# Substitutions in a minibinder for a Thiothrix chemoreceptor zinc-binding domain-containing protein

Target sequence: MEKKAFFLKRLNDHVQYLRQMKGRLDGSNHFEPTTCRMCSLGGWLYGEGQREANAYGESMVELFNALFVPHERFHLASDEALRCQLDGNEIGMRRAFTEMHQLSNTLVNLLLQMDGVSGKVKSQPISAEQA

Starting binder: MSEREREREREEEALRRVLERLLPEYRRAAERARRTGDSSDALRRLLDTLSTFPNIPADIYFEFIDILADFLQ

Predicted starting complex, target first:
């Protein structure tokens, strides 16, 4: 089993949530947001994620730990965007949506960096120097 | 408006145009991957695009996310 597939799964967890949340904000679906701990990515972060990151080493652990704040902030921003929209607060909605976008991009890039680290560990001889 | 600000606006528009040309290619690739189950090369290129451009405009970002969702499903 390729461990690289696990980080693409985590990327997919975020991407599916974001697609659903965008649809709720656009009025194209009835998605009900979850807390940061109850979404699929959150379940991994607060569950098996630490054990999986430890198996790859310190660089992966640092990236894993870096996910928590932007992930929590993403849920806060997306919830605020929905709240502002429902209240008719257009300025607040646009501000929160911008933050949601920026935090999502941060999460995606962190997950892609984790995917890159997972490939180096598996694809390189252990005796090779780590750059 | 300063000359520097006008130059920045032109560069941002050039970036947007490049990214907008890539969207149809990724849409077609996602449709092929859905039919065939083989998305590995097109997926990698989309991921590279996301990594290369850290300031993708929001509307284009969400188009790429929608395509990525199709690849990963």
């Amino acid at each position: 089993m390729e461990k690289k597939a696990f980080f693409l799964k985590r990327l997919n967890d975020h991407v599916q949530y974001l697609r659903q949340m965008k649809g709720r904000l656009d009025g194209s679906n009835h998605f009900e947001p979850t807390t940061c701990r109850m979404c699929s990515l959150g379940g991994w972060l607060y569950g098996e994620g630490q054990r999986e990151a430890n198996a790859y080493g310190e660089s992966m652990v640092e990236l894993f730990n870096a996910l928590f704040v932007p992930h929590e902030r993403f849920h806060l921003a997306s919830d605020e965007a929905l709240r502002c929209q429902l209240d008719g607060n257009e300025i607040g909605m646009r501000r929160a949506f911008t933050e949601m976008h920026q935090l999502s991009n941060t999460l995606v890039n962190l997950l892609l960096q984790m995917d890159g680290v997972s490939g180096k560990v598996k694809s390189q001889p252990i005796s090779a120097e780590q750059a | 408006m300063s000359e520097r600000e006008r130059e920045r606006e032109r560069e941002e528009e050039a970036l947007r145009r490049v990214l907008e040309r890539l969207l149809p290619e990724y849409r077609r690739a996602a449709e092929r991957a859905r039919r065939t189950g083989d998305s590995s090369d097109a997926l990698r290129r989309l991921l590279d695009t996301l990594s290369t451009f850290p300031n993708i405009p929001a509307d284009i970002y969400f188009e790429f996310i929608d395509i990525l969702a199709d690849f990963l499903q």

All structures and outcomes below are computed predictions and may not reflect real binding.

## Arg44 to Glu, Pro54 to Val, Ala58 to Val, Phe62 to Leu

Binder Arg44 has no steady contact, Pro54's backbone hydrogen-bonds to target Asn105, and Ala58 rests on target His101. Phe62 nestles among target Leu18, Lys22, Phe97, Met100 and His101.

This variant is predicted to bind far less tightly than the starting binder. No reliable complex emerges, so the cause cannot be located.

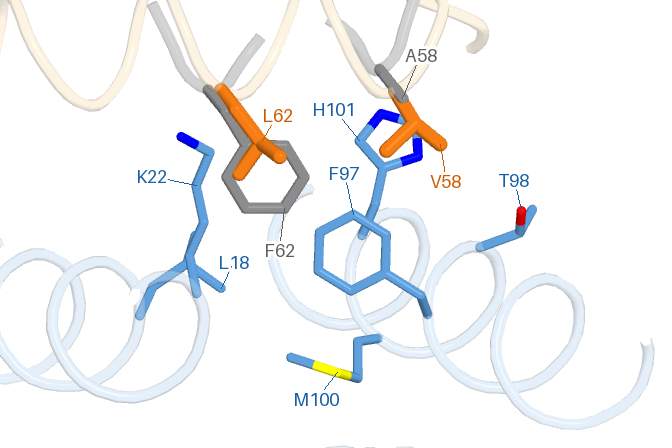
Phe62 to Leu and Ala58 to Val near target Leu18, Phe97 and His101, with old side chains gray, new ones orange and target residues blue. Only one of the repeated predictions is pictured each time, with dashes for its possible hydrogen bonds; some don't hold up in repeat predictions, and the text doesn't count them.

## Glu9 to Ala

Glu9, in the binder's first helix, makes no lasting target contact. With alanine there, predicted binding is about the same. Ala9 makes none either, and the starting binder remains the running best.

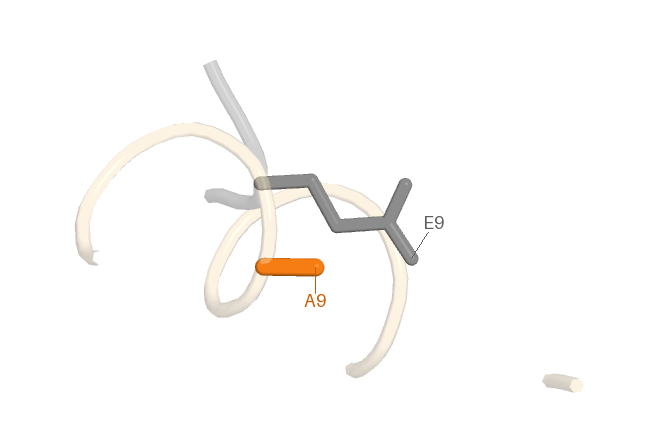
Glu9 to Ala, with no target residue near enough to draw.

## Pro54 to Gln, Ala58 to Leu, Leu68 to Gln, Leu72 to Glu

Binder Pro54 and Ala58 meet target Asn105 and His101. Leu68 touches target Leu11 and Val15, and Leu72 touches target Leu11 and Asn12.

Predicted binding deteriorates sharply, leaving the binder's placement uncertain. Putting polar groups against a greasy patch may contribute.

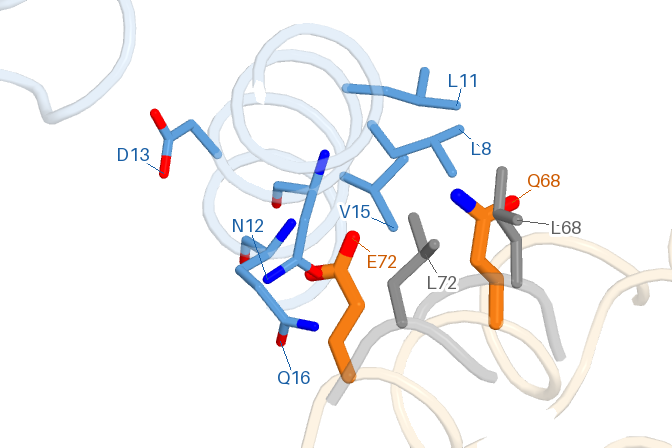
Leu68 to Gln and Leu72 to Glu, overlaid on the earlier pose near target Leu11, Asn12 and Val15.

## Ala30 to Arg, Arg32 to Glu, Ser51 to Arg, Tyr61 to Phe

Binder Ala30 and Arg32 lack steady contacts, while Ser51 grazes target Asn109 and Leu112. Tyr61 lies against target His101, Ser104 and Asn105, hydrogen-bonding to the latter two.

The modelled binder holds the target far less firmly and finds no dependable pose. Losing the tyrosine hydroxyl is a plausible, unproven cause.

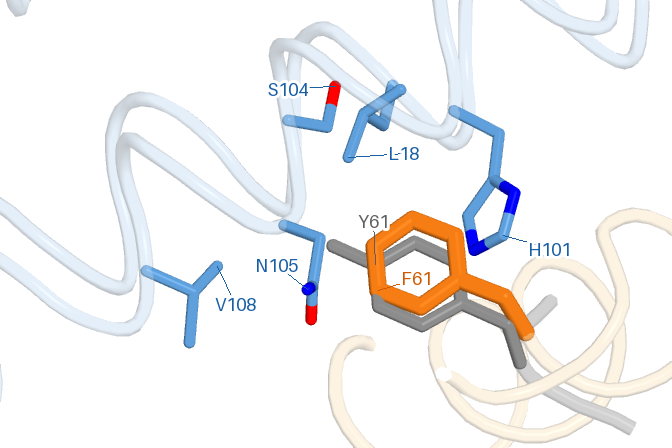
Tyr61 to Phe beside target His101, Ser104 and Asn105.

## Ser51 to Thr

Ser51, in the binder's second helix, only brushes target Asn109 and Leu112. The predicted outcome is essentially unchanged affinity. Thr51 settles against target Leu112, apparently to little benefit, and is not kept.

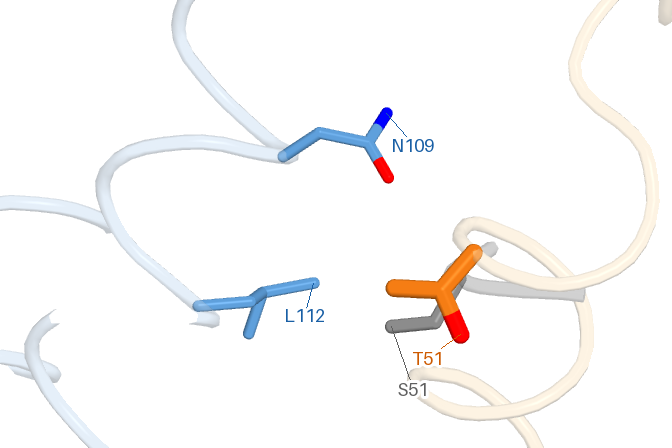
Ser51 to Thr near target Asn109 and Leu112.

## Ala30 to Arg

Ala30, in the binder's first helix, has no stable target contact. For this substitution alone, the model expects binding to rise, and the variant becomes the running best.

The contacts do not explain the gain: Arg30 approaches the like-charged target Arg19, and binder Leu68 loses touch with target Leu11.

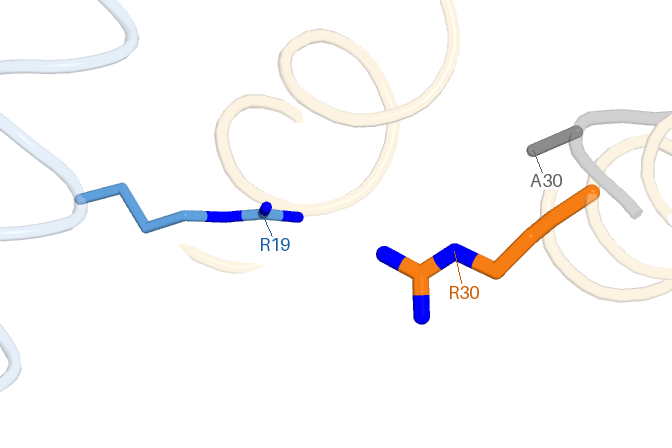
Ala30 to Arg near target Arg19.

## Phe62 to Met

Phe62, in the binder's third helix, touches target Leu18, Lys22, Phe97, Met100 and His101. The variant is predicted to bind less tightly than the running best and is dropped.

Met62 no longer reaches target Met100 or His101. Binder Ala69 also loses its backbone hydrogen bond to target Gln16, although Leu50 gains target Val108. A flexible chain probably fills this site less well than a broad ring.

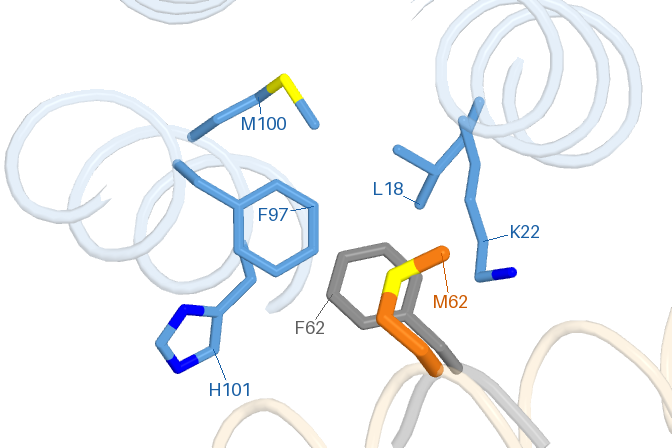
Phe62 to Met among target Leu18, Lys22, Phe97, Met100 and His101.

## Ala14 to Glu, Arg21 to Pro, Arg44 to Glu, Leu50 to Phe

Binder Ala14, Arg21 and Arg44 have no steady contacts, and Leu50 skims target Asn109 and Leu112. With these substitutions, the binder is expected to bind more tightly, and all four join the running best.

Only Phe50 among them contacts the target, at Val108, and binder Arg30 no longer sits close to target Arg19. Added hydrophobic burial and reduced repulsion could both help, but no substitution is isolated.

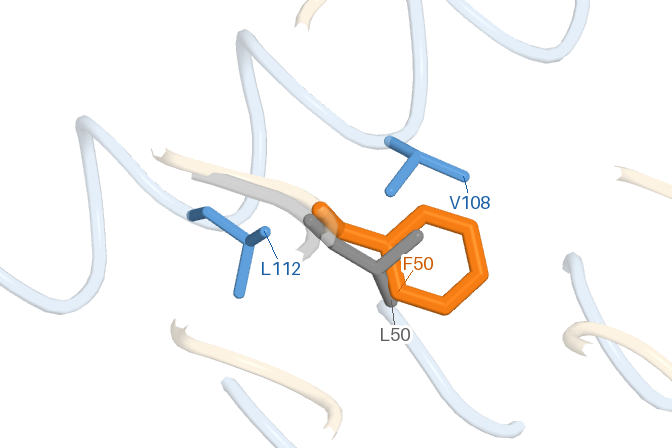
Leu50 to Phe near target Val108 and Leu112.

## Ala58 to Gln

Binder Ala58 rests on target His101. Predicted binding holds roughly steady against the running best. Gln58 also reaches target Phe97, suggesting spare room with little reward for filling it. Alanine stays.

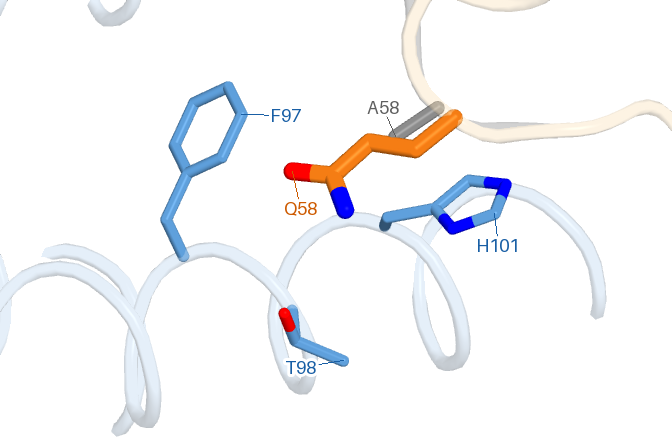
Ala58 to Gln beside target Phe97, Thr98 and His101.

## Leu47 to Gln, Tyr61 to Phe, Leu68 to Arg, Asp70 to Glu

Binder Leu47 touches target Leu112, Tyr61 hydrogen-bonds to target Ser104 and Asn105, Leu68 touches target Val15, and Asp70 forms a salt bridge with target Arg19.

The modelled binder grips far less firmly, and its pose shifts. Phe61 still packs but lacks the hydrogen bonds, Gln47 makes only glancing contact, and Arg68 and Glu70 make no steady contact. Binder Phe62 slips off target Lys22 and Phe97. New packing by the second helix apparently cannot offset these combined losses.

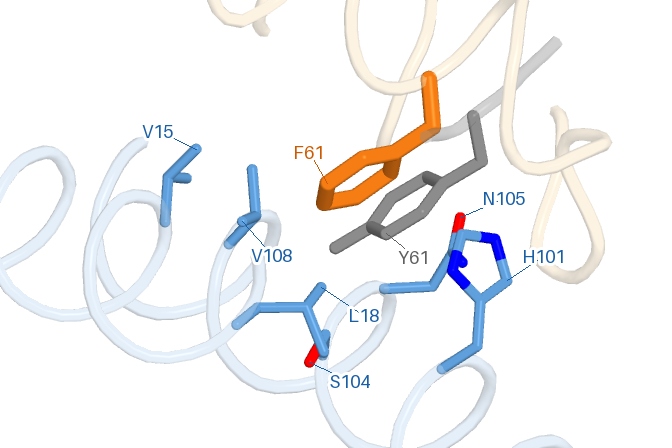
Tyr61 to Phe near target Leu18, His101, Ser104, Asn105 and Val108.

## Pro54 to Arg, Ile56 to Glu, Ala58 to Gly, Asp66 to His

The backbones of binder loop residues Pro54 and Ile56 hydrogen-bond to target Asn105 and His101, respectively. Ala58 touches that histidine, and Asp66 pairs with target Arg19.

The prediction is a large loss of affinity, with no trustworthy pose. A looser loop or the removal of Asp66's charge could be responsible.

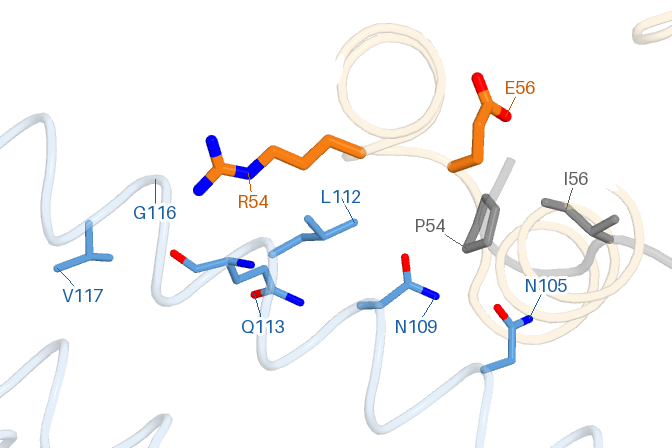
Pro54 to Arg and Ile56 to Glu, overlaid on the earlier pose near target Asn105, Asn109 and Leu112.

## Pro54 to Ala, Phe62 to Leu, Leu68 to Phe, Leu72 to Glu

Binder Pro54 bonds to target Asn105, and Phe62 occupies the site between target Leu18 and Phe97. Leu68 touches target Val15, while Leu72 now touches target Leu8, Leu11 and Asn12.

The model expects binding to fall steeply and cannot place the binder reliably. Shrinking Phe62 is one suspect, given the methionine result, and putting a charge at Leu72 is another.

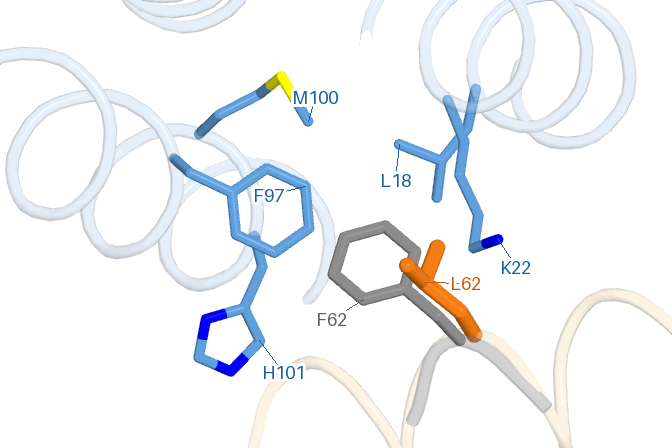
Phe62 to Leu among target Leu18, Lys22, Phe97, Met100 and His101.

## Ser51 to Met, Pro54 to Gln, Asp66 to Gln, Gln73 to Leu

Binder Ser51 grazes target Asn109 and Leu112, and Gln73 grazes target Asn12 and Gln16. Pro54 bonds to target Asn105, and Asp66 pairs with target Arg19.

This variant is predicted to bind far less tightly than the running best. Met51 packs against target Leu112, Leu73 stays peripheral, and Gln54 keeps the backbone bond. Neutral Gln66 touches target Arg19 without a salt bridge. That loss, or the loss of proline's rigidity, may be the cost.

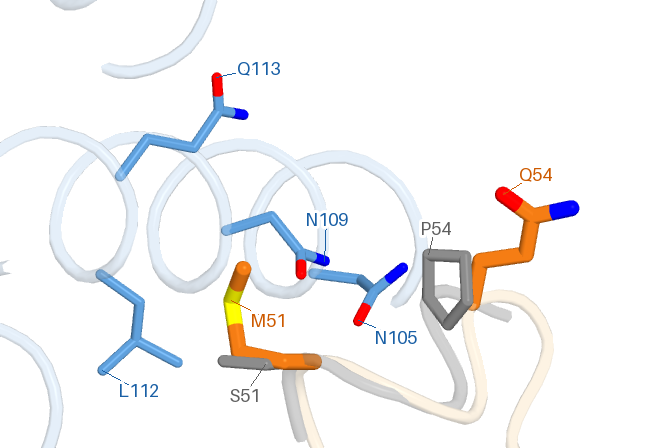
Ser51 to Met and Pro54 to Gln near target Asn105, Asn109 and Leu112.

## Ile65 to Ala

Ile65, in the binder's third helix, lies against target Val15 and Leu18. With alanine there, predicted binding is much looser.

Ala65 keeps only target Val15, and binder Leu68 loses its own contact with that valine. The small methyl group probably leaves a hydrophobic gap and weakens neighbouring packing.

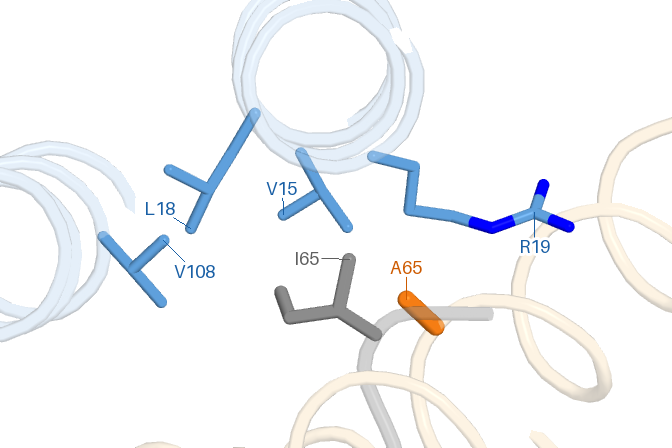
Ile65 to Ala near target Val15, Leu18, Arg19 and Val108.

## Ser51 to Arg

Binder Ser51 lightly touches target Asn109 and Leu112. Predicted binding stays about level with the running best, so serine remains.

Arg51 packs against target Leu112 and forms a salt bridge with target Asp115. As with threonine, extra contact brings no clear gain, perhaps because this edge is exposed to water.

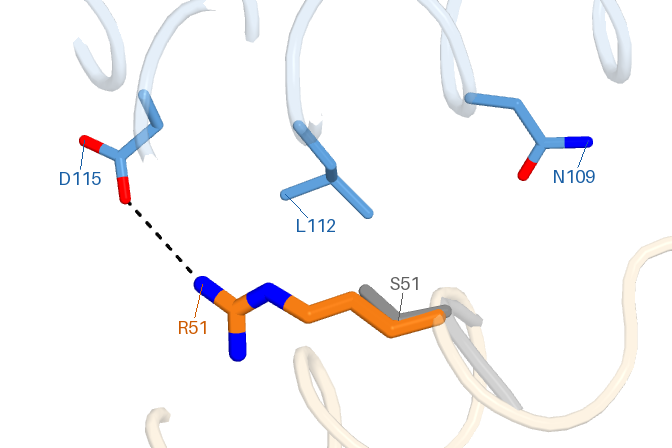
Ser51 to Arg near target Asn109, Leu112 and Asp115.

## Ala58 to Phe, Tyr61 to Asn, Ile65 to Val, Ala69 to Gly

Binder Ala58 and Tyr61 touch target His101, with Tyr61 also bonding to target Ser104 and Asn105. Ile65 meets target Val15 and Leu18. Ala69 rests on target Arg19 and bonds through its backbone to target Gln16.

The modelled binder holds far less firmly. Phe58 gains target Phe97 and Thr98, and Val65 keeps its partners. However, Asn61 bonds only to target His101, Gly69 loses target Arg19, and binder Phe62 loses target Leu18 and Met100. Disrupted central packing probably outweighs the additions.

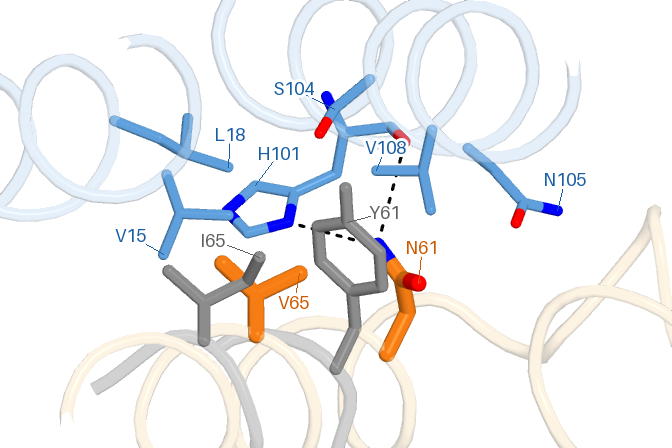
Tyr61 to Asn and Ile65 to Val near target Val15, Leu18, His101 and Ser104.

## What the target wants from a binder

The best design overall carries Ala14 to Glu, Arg21 to Pro, Ala30 to Arg, Arg44 to Glu and Leu50 to Phe. It is predicted to bind far better than the starting binder, with a confidently modelled interface.

Final binder: MSEREREREREEEELRRVLEPLLPEYRRARERARRTGDSSDALERLLDTFSTFPNIPADIYFEFIDILADFLQ

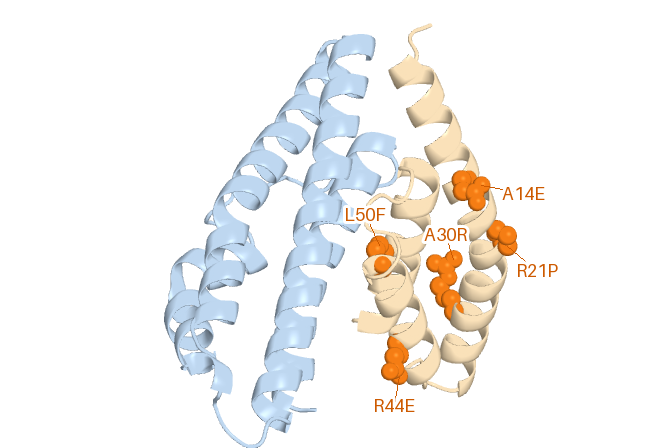
The final complex, with the target pale blue, the binder pale orange and changed side chains as orange spheres.

The predictions favor a hydrophobic face on the binder's third helix. Single substitutions support an aromatic ring at position 62, between target Leu18 and Phe97, and a bulky aliphatic side chain at 65, against target Val15 and Leu18. Binder Leu68 and Leu72 extend this face, while Leu47 and Phe50 cover target Leu112 and Val108.

On evidence from grouped substitutions only, they also favor keeping binder Tyr61 for hydrogen bonds to target Ser104 and Asn105, Asp66 and Asp70 opposite target Arg19, and the loop containing Pro54 and Ile56. Arg30 is favored for unclear reasons, while positions 9, 51 and 58 tolerate the single substitutions tried.

The predictions argue against shrinking the central side chains and, less directly, against making the contacting leucines polar or removing the negative charge facing target Arg19.